Biochemist: How does an antibody grip a site that combines a greasy strand surface, a cluster of arginines and a polar loop? That is the problem posed by RelE, a possible toxin-antitoxin stability system protein.

The target sequence is: MKYDVEYSKTAVNTIKKMNSSTSKLIRTWIEKNLINTENPRIKGKALTSDLKGLWRYRVGDYRILAEIQDNKIVILILD

The starting Fv is: VH: QVQLQQPGAELVKPGASVKLSCKASGYTSLAYISNWVKQRPGQGLEWIGNIQAFNGKTNYNEKFKRKATLTVDTSSSTAYMQLSSLTSDDSAVYYCVRVDVFDGENNYWGQGTLVTVSA VL: DIVMTQAAPSVSVTPGESVSISCRSSKSLDDPIHPIGLYWFLQRPGQSPQLLIYRVSNRASGVPDRFSGSGSGTAFTLRISRVEAEDVGVYYCLQALDGRSTFGAGTKLELK

Modelled complex:
Amino acid sequence: MKYDVEYSKTAVNTIKKMNSSTSKLIRTWIEKNLINTENPRIKGKALTSDLKGLWRYRVGDYRILAEIQDNKIVILILD
Amino acid sequence: QVQLQQPGAELVKPGASVKLSCKASGYTSLAYISNWVKQRPGQGLEWIGNIQAFNGKTNYNEKFKRKATLTVDTSSSTAYMQLSSLTSDDSAVYYCVRVDVFDGENNYWGQGTLVTVSA
Amino acid sequence: DIVMTQAAPSVSVTPGESVSISCRSSKSLDDPIHPIGLYWFLQRPGQSPQLLIYRVSNRASGVPDRFSGSGSGTAFTLRISRVEAEDVGVYYCLQALDGRSTFGAGTKLELK
């Protein structure tokens, strides 16, 4: 099963405020590692059990908060 | 350093509603969950519910589902809880608690708002 | 919702001794992927609650190492070594499974 990627409005706004090199680094990482992946969890870390479905990824100095749903990954926060 | 500011007290009449605020300073992330906790005088802590700032999703203790409504204004870093149809049983201290989703030790408590419901 | 039971409503301890406070959940808090959302708080007289332990066994910043947490499944323990006067207060456990949380009723620590 392959996963699609969606961005939250918050995540889109954060990317728009980044300088071009940081934005490219993060978007390229997401495209390479998450879009159409069959294993969305292999590069991430699960959060506590009260936050089931929420995962953290690291790209450079940024942390990505994502929700892994049945067939998609929702990028919630880039922090 | 992170601080959560709550009003110290609210005096309200039975049957009315009140909206409690909880404003954070020193915290700039949107990766947080705001929780609310009730404590009646001389009693223990009761969890009311929470709201995830990053998606607006709420969870409520069933006891409070018809009593409390949680919202958040992320632009001002302020969480709100509205209590409706107030009775004397609602007289208590209400704490807001902000939890950072990335760092489990980051659990910030307000000083609490004393709500007094009197005829 | 999950019921959290602290069987002892109070414990008395002589300063310098050790004490354990128990907390049981009505349902297993284990998860094969996620760390267990089990927390301990201290409320000293006249103060807001303070986080002591997060995710079963991790001490919050500034908490002395004489506080330790342990447990799994349905049974959890907070241990306080060499109890001091500043440790007096009410200790609460909190579970946070599946987005909902429940406090235990609290255990009051008193000095003999």

Structural biologist: All structures and binding effects here come from evaluating modelled interfaces, not from measurement. Numbering is sequential along each chain.

Biochemist: Take heavy-chain Ser29Asn with light-chain His34Asp and Ala96Asn. Serine hydrogen-bonds to target Asp79, histidine lies along the target's Ala46 to Lys52 loop, and alanine pairs backbones with target Asp50. What happens?

Structural biologist: Predicted affinity is far lower. No reliable pose emerges, so contacts cannot tell us why.

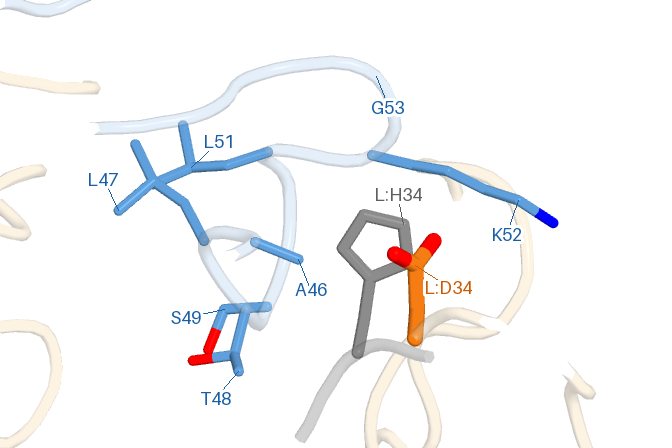
Light-chain His34Asp near target Ala46, Thr48, Ser49 and Lys52, with the old side chain gray, the new orange and target residues blue. The close-ups each come from a single predicted structure, whose polar contacts are dashed; the text goes by what most predictions agree on, which may be fewer bonds.

Biochemist: What about heavy-chain Phe54Met with light-chain Ala96Lys? Phenylalanine covers target Leu54, Leu65, Leu76 and Ile77, while alanine meets target Asp50.

Structural biologist: The pair is predicted to destabilize the complex. Methionine reaches only target Leu65 and Ile77, and lysine loses alanine's backbone bond. Thinner hydrophobic coverage and a looser hold on the loop may both contribute.

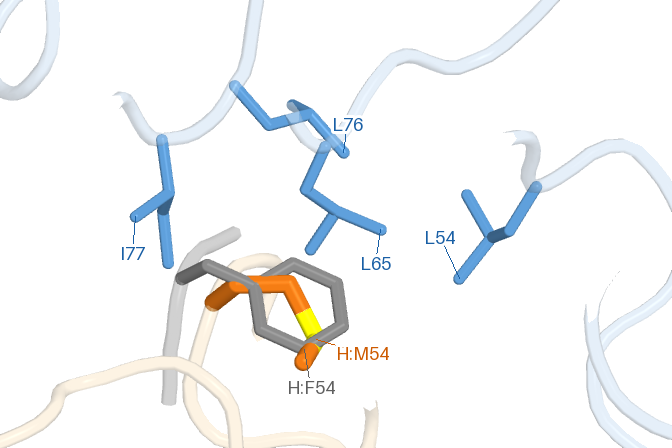
Heavy-chain Phe54Met beside target Leu54, Leu65, Leu76 and Ile77.

Biochemist: And heavy-chain Leu30Phe with light-chain Ala96Glu and Gly99Pro? Leucine touches target Ile77; the other two bond to target Asp50's backbone.

Structural biologist: These are predicted to be very harmful, and the pose is uncertain. Glutamate might repel that aspartate, and proline has no backbone NH to donate.

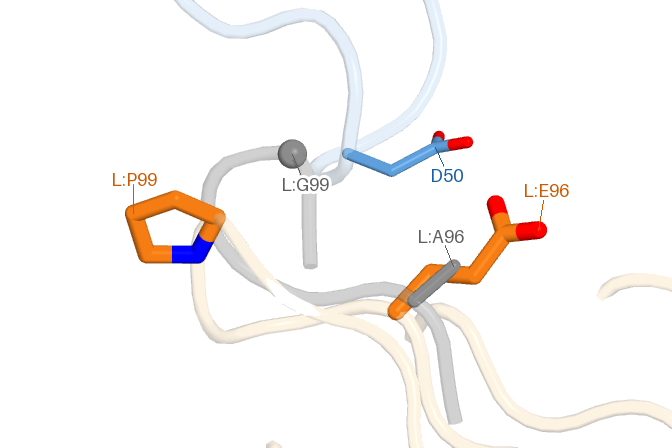
Light-chain Ala96Glu and Gly99Pro, laid onto the earlier design's pose beside target Asp50.

Biochemist: How do heavy-chain Leu30Ile and light-chain Pro35Thr and Tyr39Lys fare? Leucine contacts target Ile77, proline pairs backbones with target Ser49, and tyrosine grazes target Thr48 and Asp50.

Structural biologist: Predicted affinity is about unchanged, so the start remains the running best. Isoleucine touches target Thr10 and Ile77, threonine keeps the backbone bond, and lysine has no steady partner. Heavy-chain Ser29 loses its bond to target Asp79, apparently tolerably.

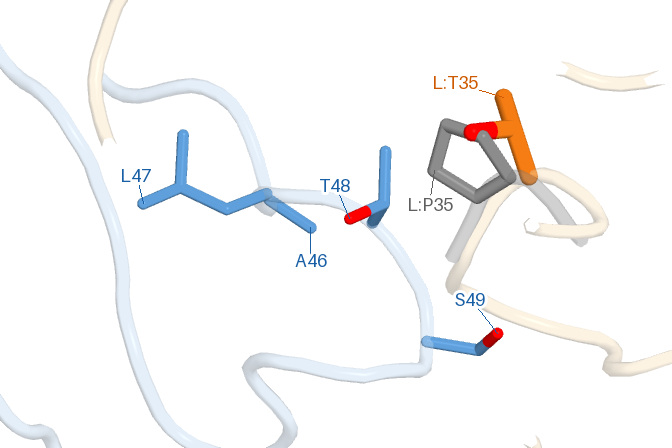
Light-chain Pro35Thr alongside target Ala46 through Ser49.

Biochemist: Consider heavy-chain Gln52Arg with light-chain Leu97Phe and Arg100Lys. Glutamine brushes target Leu51, leucine skims target Ser49, Asp50 and Lys52, and the light-chain arginine makes no lasting contact.

Structural biologist: Predicted affinity increases, making this the running best. Heavy-chain Arg52 hydrogen-bonds to target Asp50's backbone, phenylalanine rests against target Ser49 and Lys52, and the new lysine stays unengaged. Firmer contact with the loop probably helps, though no single mutation can be credited.

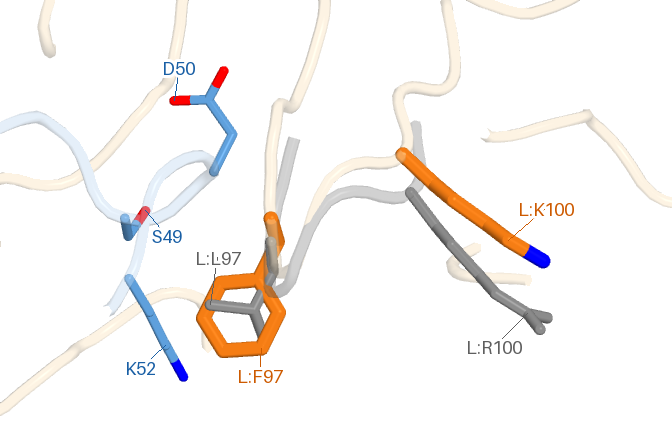
Light-chain Leu97Phe and Arg100Lys with target Ser49, Asp50 and Lys52.

Biochemist: From there, what of heavy-chain Phe54Ile and Phe102Asp with light-chain Phe97Tyr? The first ring covers the hydrophobic patch, the second contacts target Arg56, Arg63, Ile64, Leu65 and Asp79, and the third meets target Ser49 and Lys52.

Structural biologist: Predicted affinity decreases sharply. Aspartate forms salt bridges with target Lys45, Arg56, Arg58 and Arg63 but leaves Ile64 and Leu65. The new isoleucine misses target Leu54, and tyrosine's backbone bonds to target Ser49. Exposed charge pairs seemingly cannot repay the lost packing.

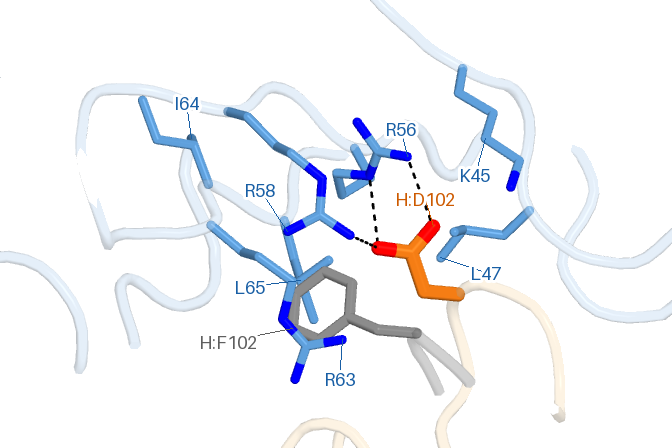
Heavy-chain Phe102Asp among target Lys45, Arg56, Arg58 and Arg63.

Biochemist: What about heavy-chain Gly56Leu with light-chain Tyr39Lys? Glycine has no steady target contact, and tyrosine only grazes target Thr48.

Structural biologist: The pair is predicted to be helpful and joins the running best. Neither new residue holds the target, and light-chain Gly37 loses a bond to target Ser49, so the contacts leave this gain unexplained.

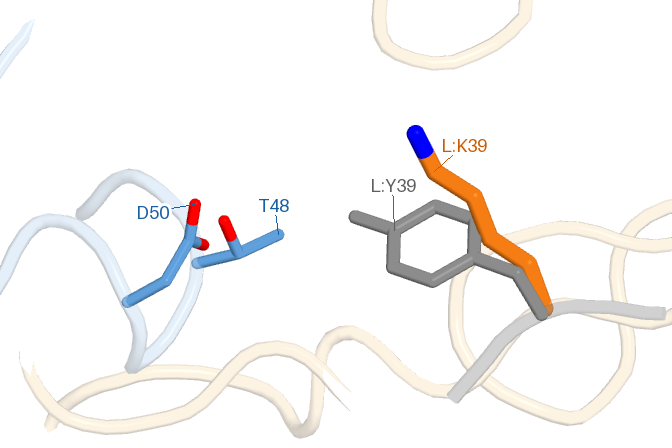
Light-chain Tyr39Lys with target Thr48 and Asp50.

Biochemist: Suppose we add heavy-chain Ser29Arg and Phe102Leu with light-chain Pro35Glu. Serine bonds to target Asp79, phenylalanine lies among the arginines, and proline meets target Ala46, Thr48 and Ser49.

Structural biologist: Predicted affinity is lower. The new arginine pairs with target Asp79 but approaches positively charged Arg63. Leucine misses target Ile64 and Asp79, while glutamate keeps the backbone bond without proline's packing. Repulsion and reduced packing are plausible causes.

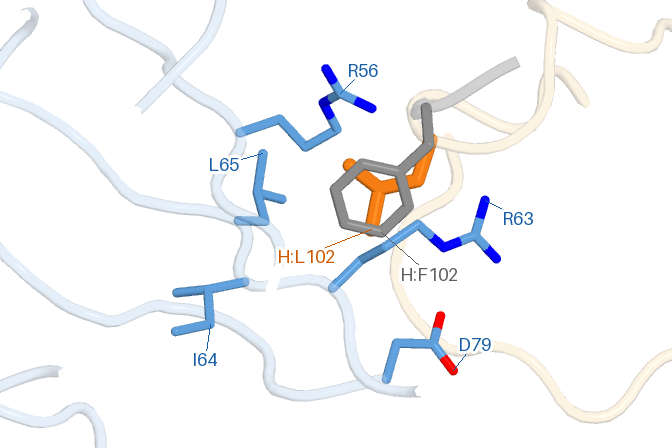
Heavy-chain Phe102Leu near target Arg56, Arg63, Ile64, Leu65 and Asp79.

Biochemist: And light-chain Ile33Leu with His34Arg? Isoleucine touches target Trp55; histidine nestles into the loop, bonding to the backbones of target Leu47 and Gly53.

Structural biologist: They are predicted to be harmful. Leucine loses the tryptophan, arginine bonds to the backbones of target Leu47, Leu51 and Leu54, and light-chain Asp31 loses its salt bridge to target Lys52. The new bonds may come at the expense of neighbouring fit.

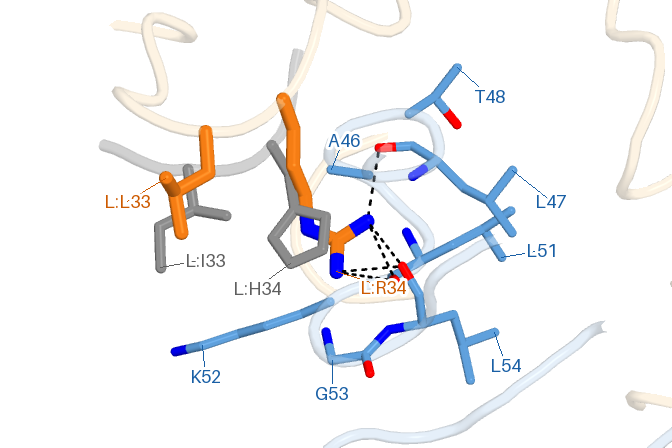
Light-chain His34Arg and Ile33Leu near target Leu47, Leu51, Lys52 and Leu54.

Biochemist: How about light-chain Asp31Thr and Ile33Lys, replacing the partners of target Lys52 and Trp55?

Structural biologist: They are predicted to be harmless, without improving on the running best. Threonine contacts target Ser49 and Lys52, while lysine lies against target Trp55 and like-charged Arg41. Added packing may offset poorer electrostatics.

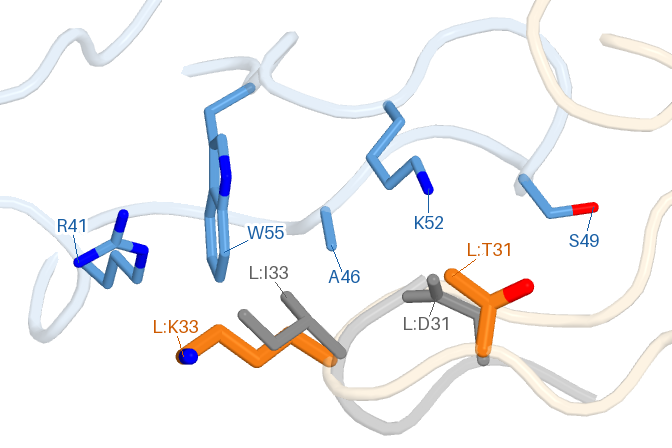
Light-chain Ile33Lys and Asp31Thr with target Arg41, Ser49, Lys52 and Trp55.

Biochemist: Take heavy-chain Phe102Ile with light-chain Asp98Phe and Gly99Gln. Phenylalanine spans the arginine site, aspartate holds target Ser49's backbone and Lys52's charge, and glycine pairs backbones with target Asp50.

Structural biologist: This variant is predicted to destabilize the complex greatly. Isoleucine retains only target Arg56 and Arg63, the new phenylalanine shifts to target Asp50 and Leu51, and glutamine scarcely reaches that aspartate. Both chains appear to lose their fit.

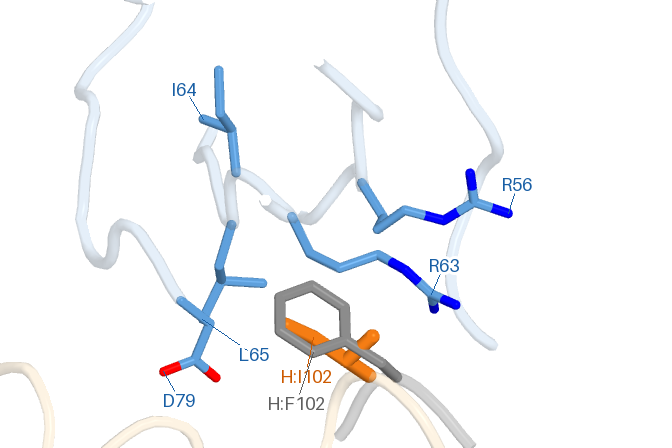
Heavy-chain Phe102Ile beside target Arg56, Arg63, Ile64 and Leu65.

Biochemist: What about heavy-chain Ile33Thr, Thr58Ile and Gly104Glu? The original isoleucine brushes target Leu51; the others lack stable contacts.

Structural biologist: Predicted affinity is higher, and this becomes the running best. Of the new residues, only glutamate even grazes the target, at Thr48. Heavy-chain Val101 regains contact with target Leu51, so the benefit may be indirect.

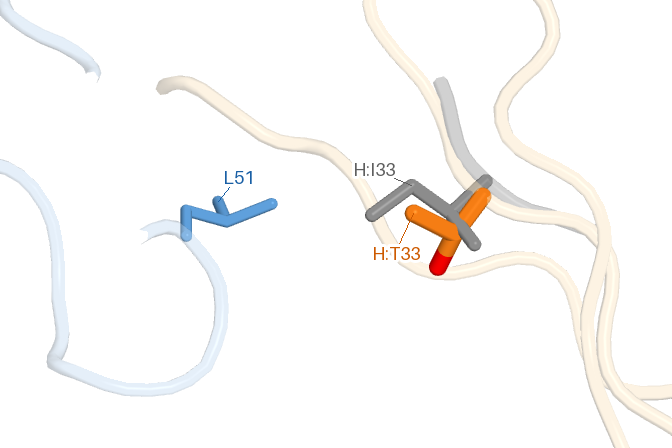
Heavy-chain Ile33Thr with target Leu51.

Biochemist: And heavy-chain Val101Phe and Phe102Ile with light-chain Asp98His? Valine touches target Leu51 and Leu65, phenylalanine occupies the arginine site, and aspartate pairs backbones with target Ser49.

Structural biologist: Predicted affinity is much lower. The new ring adds target Leu47, but isoleucine misses target Ile64 and Asp79, and histidine loses the backbone bond. An aromatic next door apparently cannot compensate for those losses.

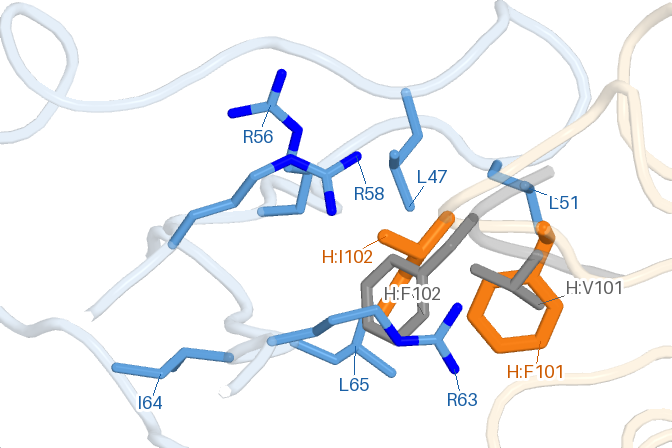
Heavy-chain Phe102Ile and Val101Phe among target Leu47, Leu51, Arg56, Arg63 and Leu65.

Biochemist: Consider heavy-chain Leu30Ser with light-chain Pro35Gln and Gly37Val. Leucine contacts target Ile77, proline meets target Ala46, Thr48 and Ser49, and glycine skims the latter two.

Structural biologist: Predicted affinity holds roughly level, so the running best stays. Serine hardly reaches target Ile77, but glutamine adds bonds to target Ala46 and Leu47, and valine rests on target Thr48 and Asp50. Gains and losses may cancel.

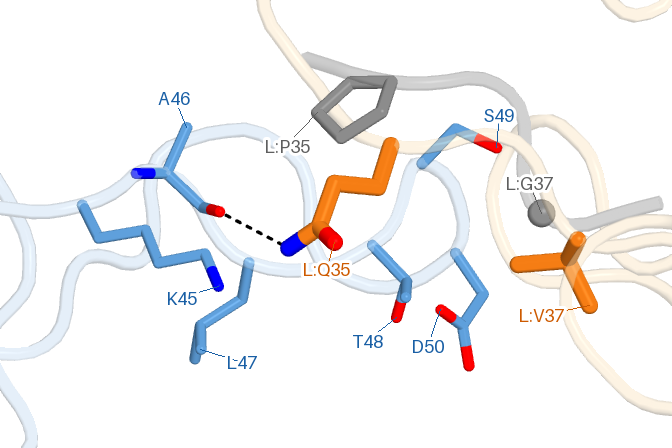
Light-chain Pro35Gln and Gly37Val along target Lys45 through Asp50.

Biochemist: What of light-chain Pro35Ile and Arg55Ile? Proline has those same loop contacts; arginine leans on target Thr48, near positively charged Lys45.

Structural biologist: Predicted affinity decreases. Light-chain Ile35 keeps the backbone bond but loses target Ala46, and light-chain Ile55 only brushes target Thr48. Lost packing may outweigh any relief from repulsion.

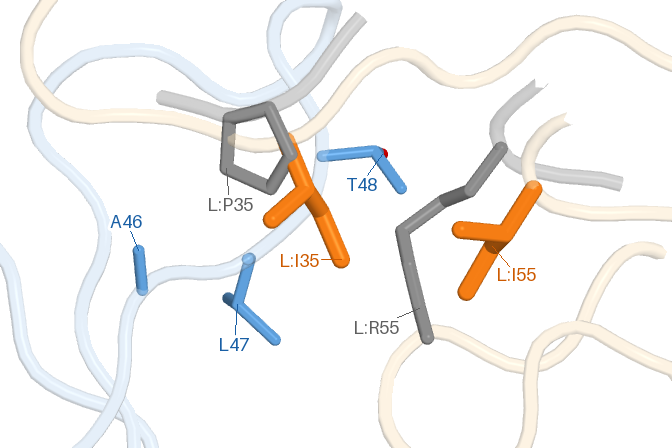
Light-chain Pro35Ile and Arg55Ile near target Ala46, Leu47 and Thr48.

Biochemist: How about heavy-chain Phe54Trp with light-chain Leu29Gln and Phe97Tyr? The heavy-chain ring covers the hydrophobic patch; leucine grazes target Ser49, and the light-chain ring rests on it.

Structural biologist: These mutations are predicted to be harmless but are not carried forward. Tryptophan preserves the patch contacts, glutamine has no steady partner, and tyrosine touches target Ser49 and Lys52. Another large aromatic seems to suit the patch.

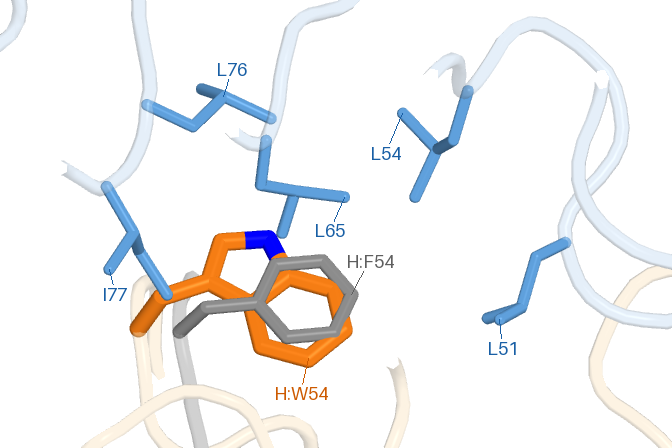
Heavy-chain Phe54Trp beside target Leu54, Leu65, Leu76 and Ile77.

Biochemist: And heavy-chain Ser29His and Phe54Pro with light-chain Gly99Glu? The originals engage target Asp79, the hydrophobic patch and target Asp50's backbone, respectively.

Structural biologist: The combination is predicted to be severely harmful. Proline reaches only target Leu76 and Ile77, while histidine and glutamate lose their predecessors' hydrogen bonds. Heavy-chain Arg52 also releases target Asp50, so damage at both patch and loop is the likely cause.

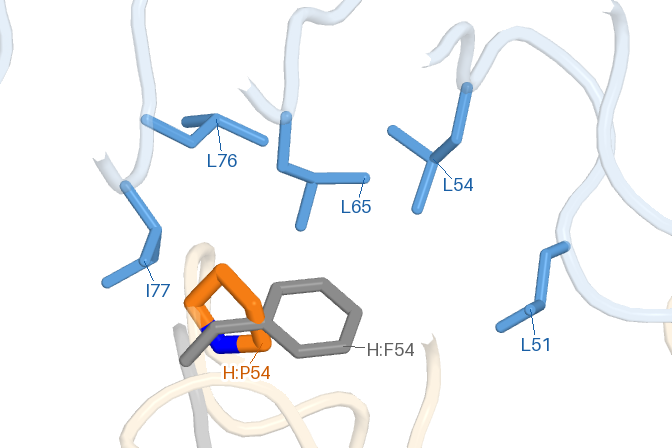
Heavy-chain Phe54Pro beside target Leu54, Leu65, Leu76 and Ile77.

Biochemist: Which design comes out best overall?

Structural biologist: The one carrying heavy-chain Ile33Thr, Gln52Arg, Gly56Leu, Thr58Ile and Gly104Glu with light-chain Tyr39Lys, Leu97Phe and Arg100Lys. Its predicted affinity is far higher than the start's, and its interface is confidently modelled.

Its sequence is: VH: QVQLQQPGAELVKPGASVKLSCKASGYTSLAYTSNWVKQRPGQGLEWIGNIRAFNLKINYNEKFKRKATLTVDTSSSTAYMQLSSLTSDDSAVYYCVRVDVFDEENNYWGQGTLVTVSA VL: DIVMTQAAPSVSVTPGESVSISCRSSKSLDDPIHPIGLKWFLQRPGQSPQLLIYRVSNRASGVPDRFSGSGSGTAFTLRISRVEAEDVGVYYCLQAFDGKSTFGAGTKLELK

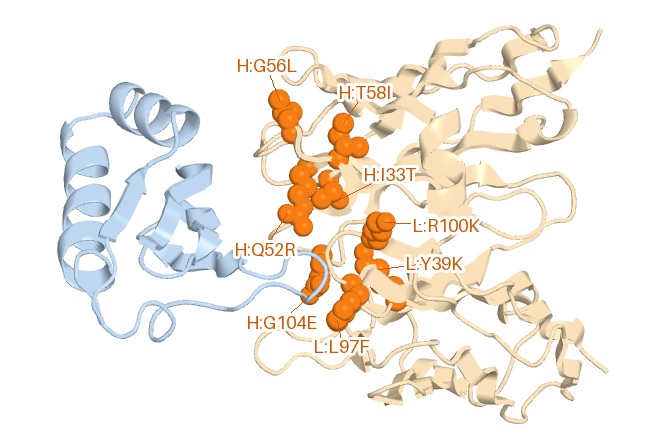
The final complex, with the target pale blue, the binder pale orange and side chains that differ from the start as orange spheres.

Biochemist: So what does this target want from a binder?

Structural biologist: Because mutations come in groups, individual preferences are inferences. The predictions favor two heavy-chain aromatics: phenylalanine or tryptophan at 54 over the hydrophobic patch, and Phe102 against the target's arginines and Leu65. Along the target loop, they favor hydrogen bonds to its backbone from heavy-chain Arg52 and light-chain His34, Asp98 and Gly99, supported by small light-chain Ala96 and an aromatic at light-chain 97.

Heavy-chain 30 and light-chain 31 and 35 allow some variation, and the predicted gains come from changing residues with little or no target contact. The predictions argue against giving up either heavy-chain ring, replacing light-chain His34 or Asp98, enlarging light-chain Ala96 or Gly99, or trading close packing for salt bridges.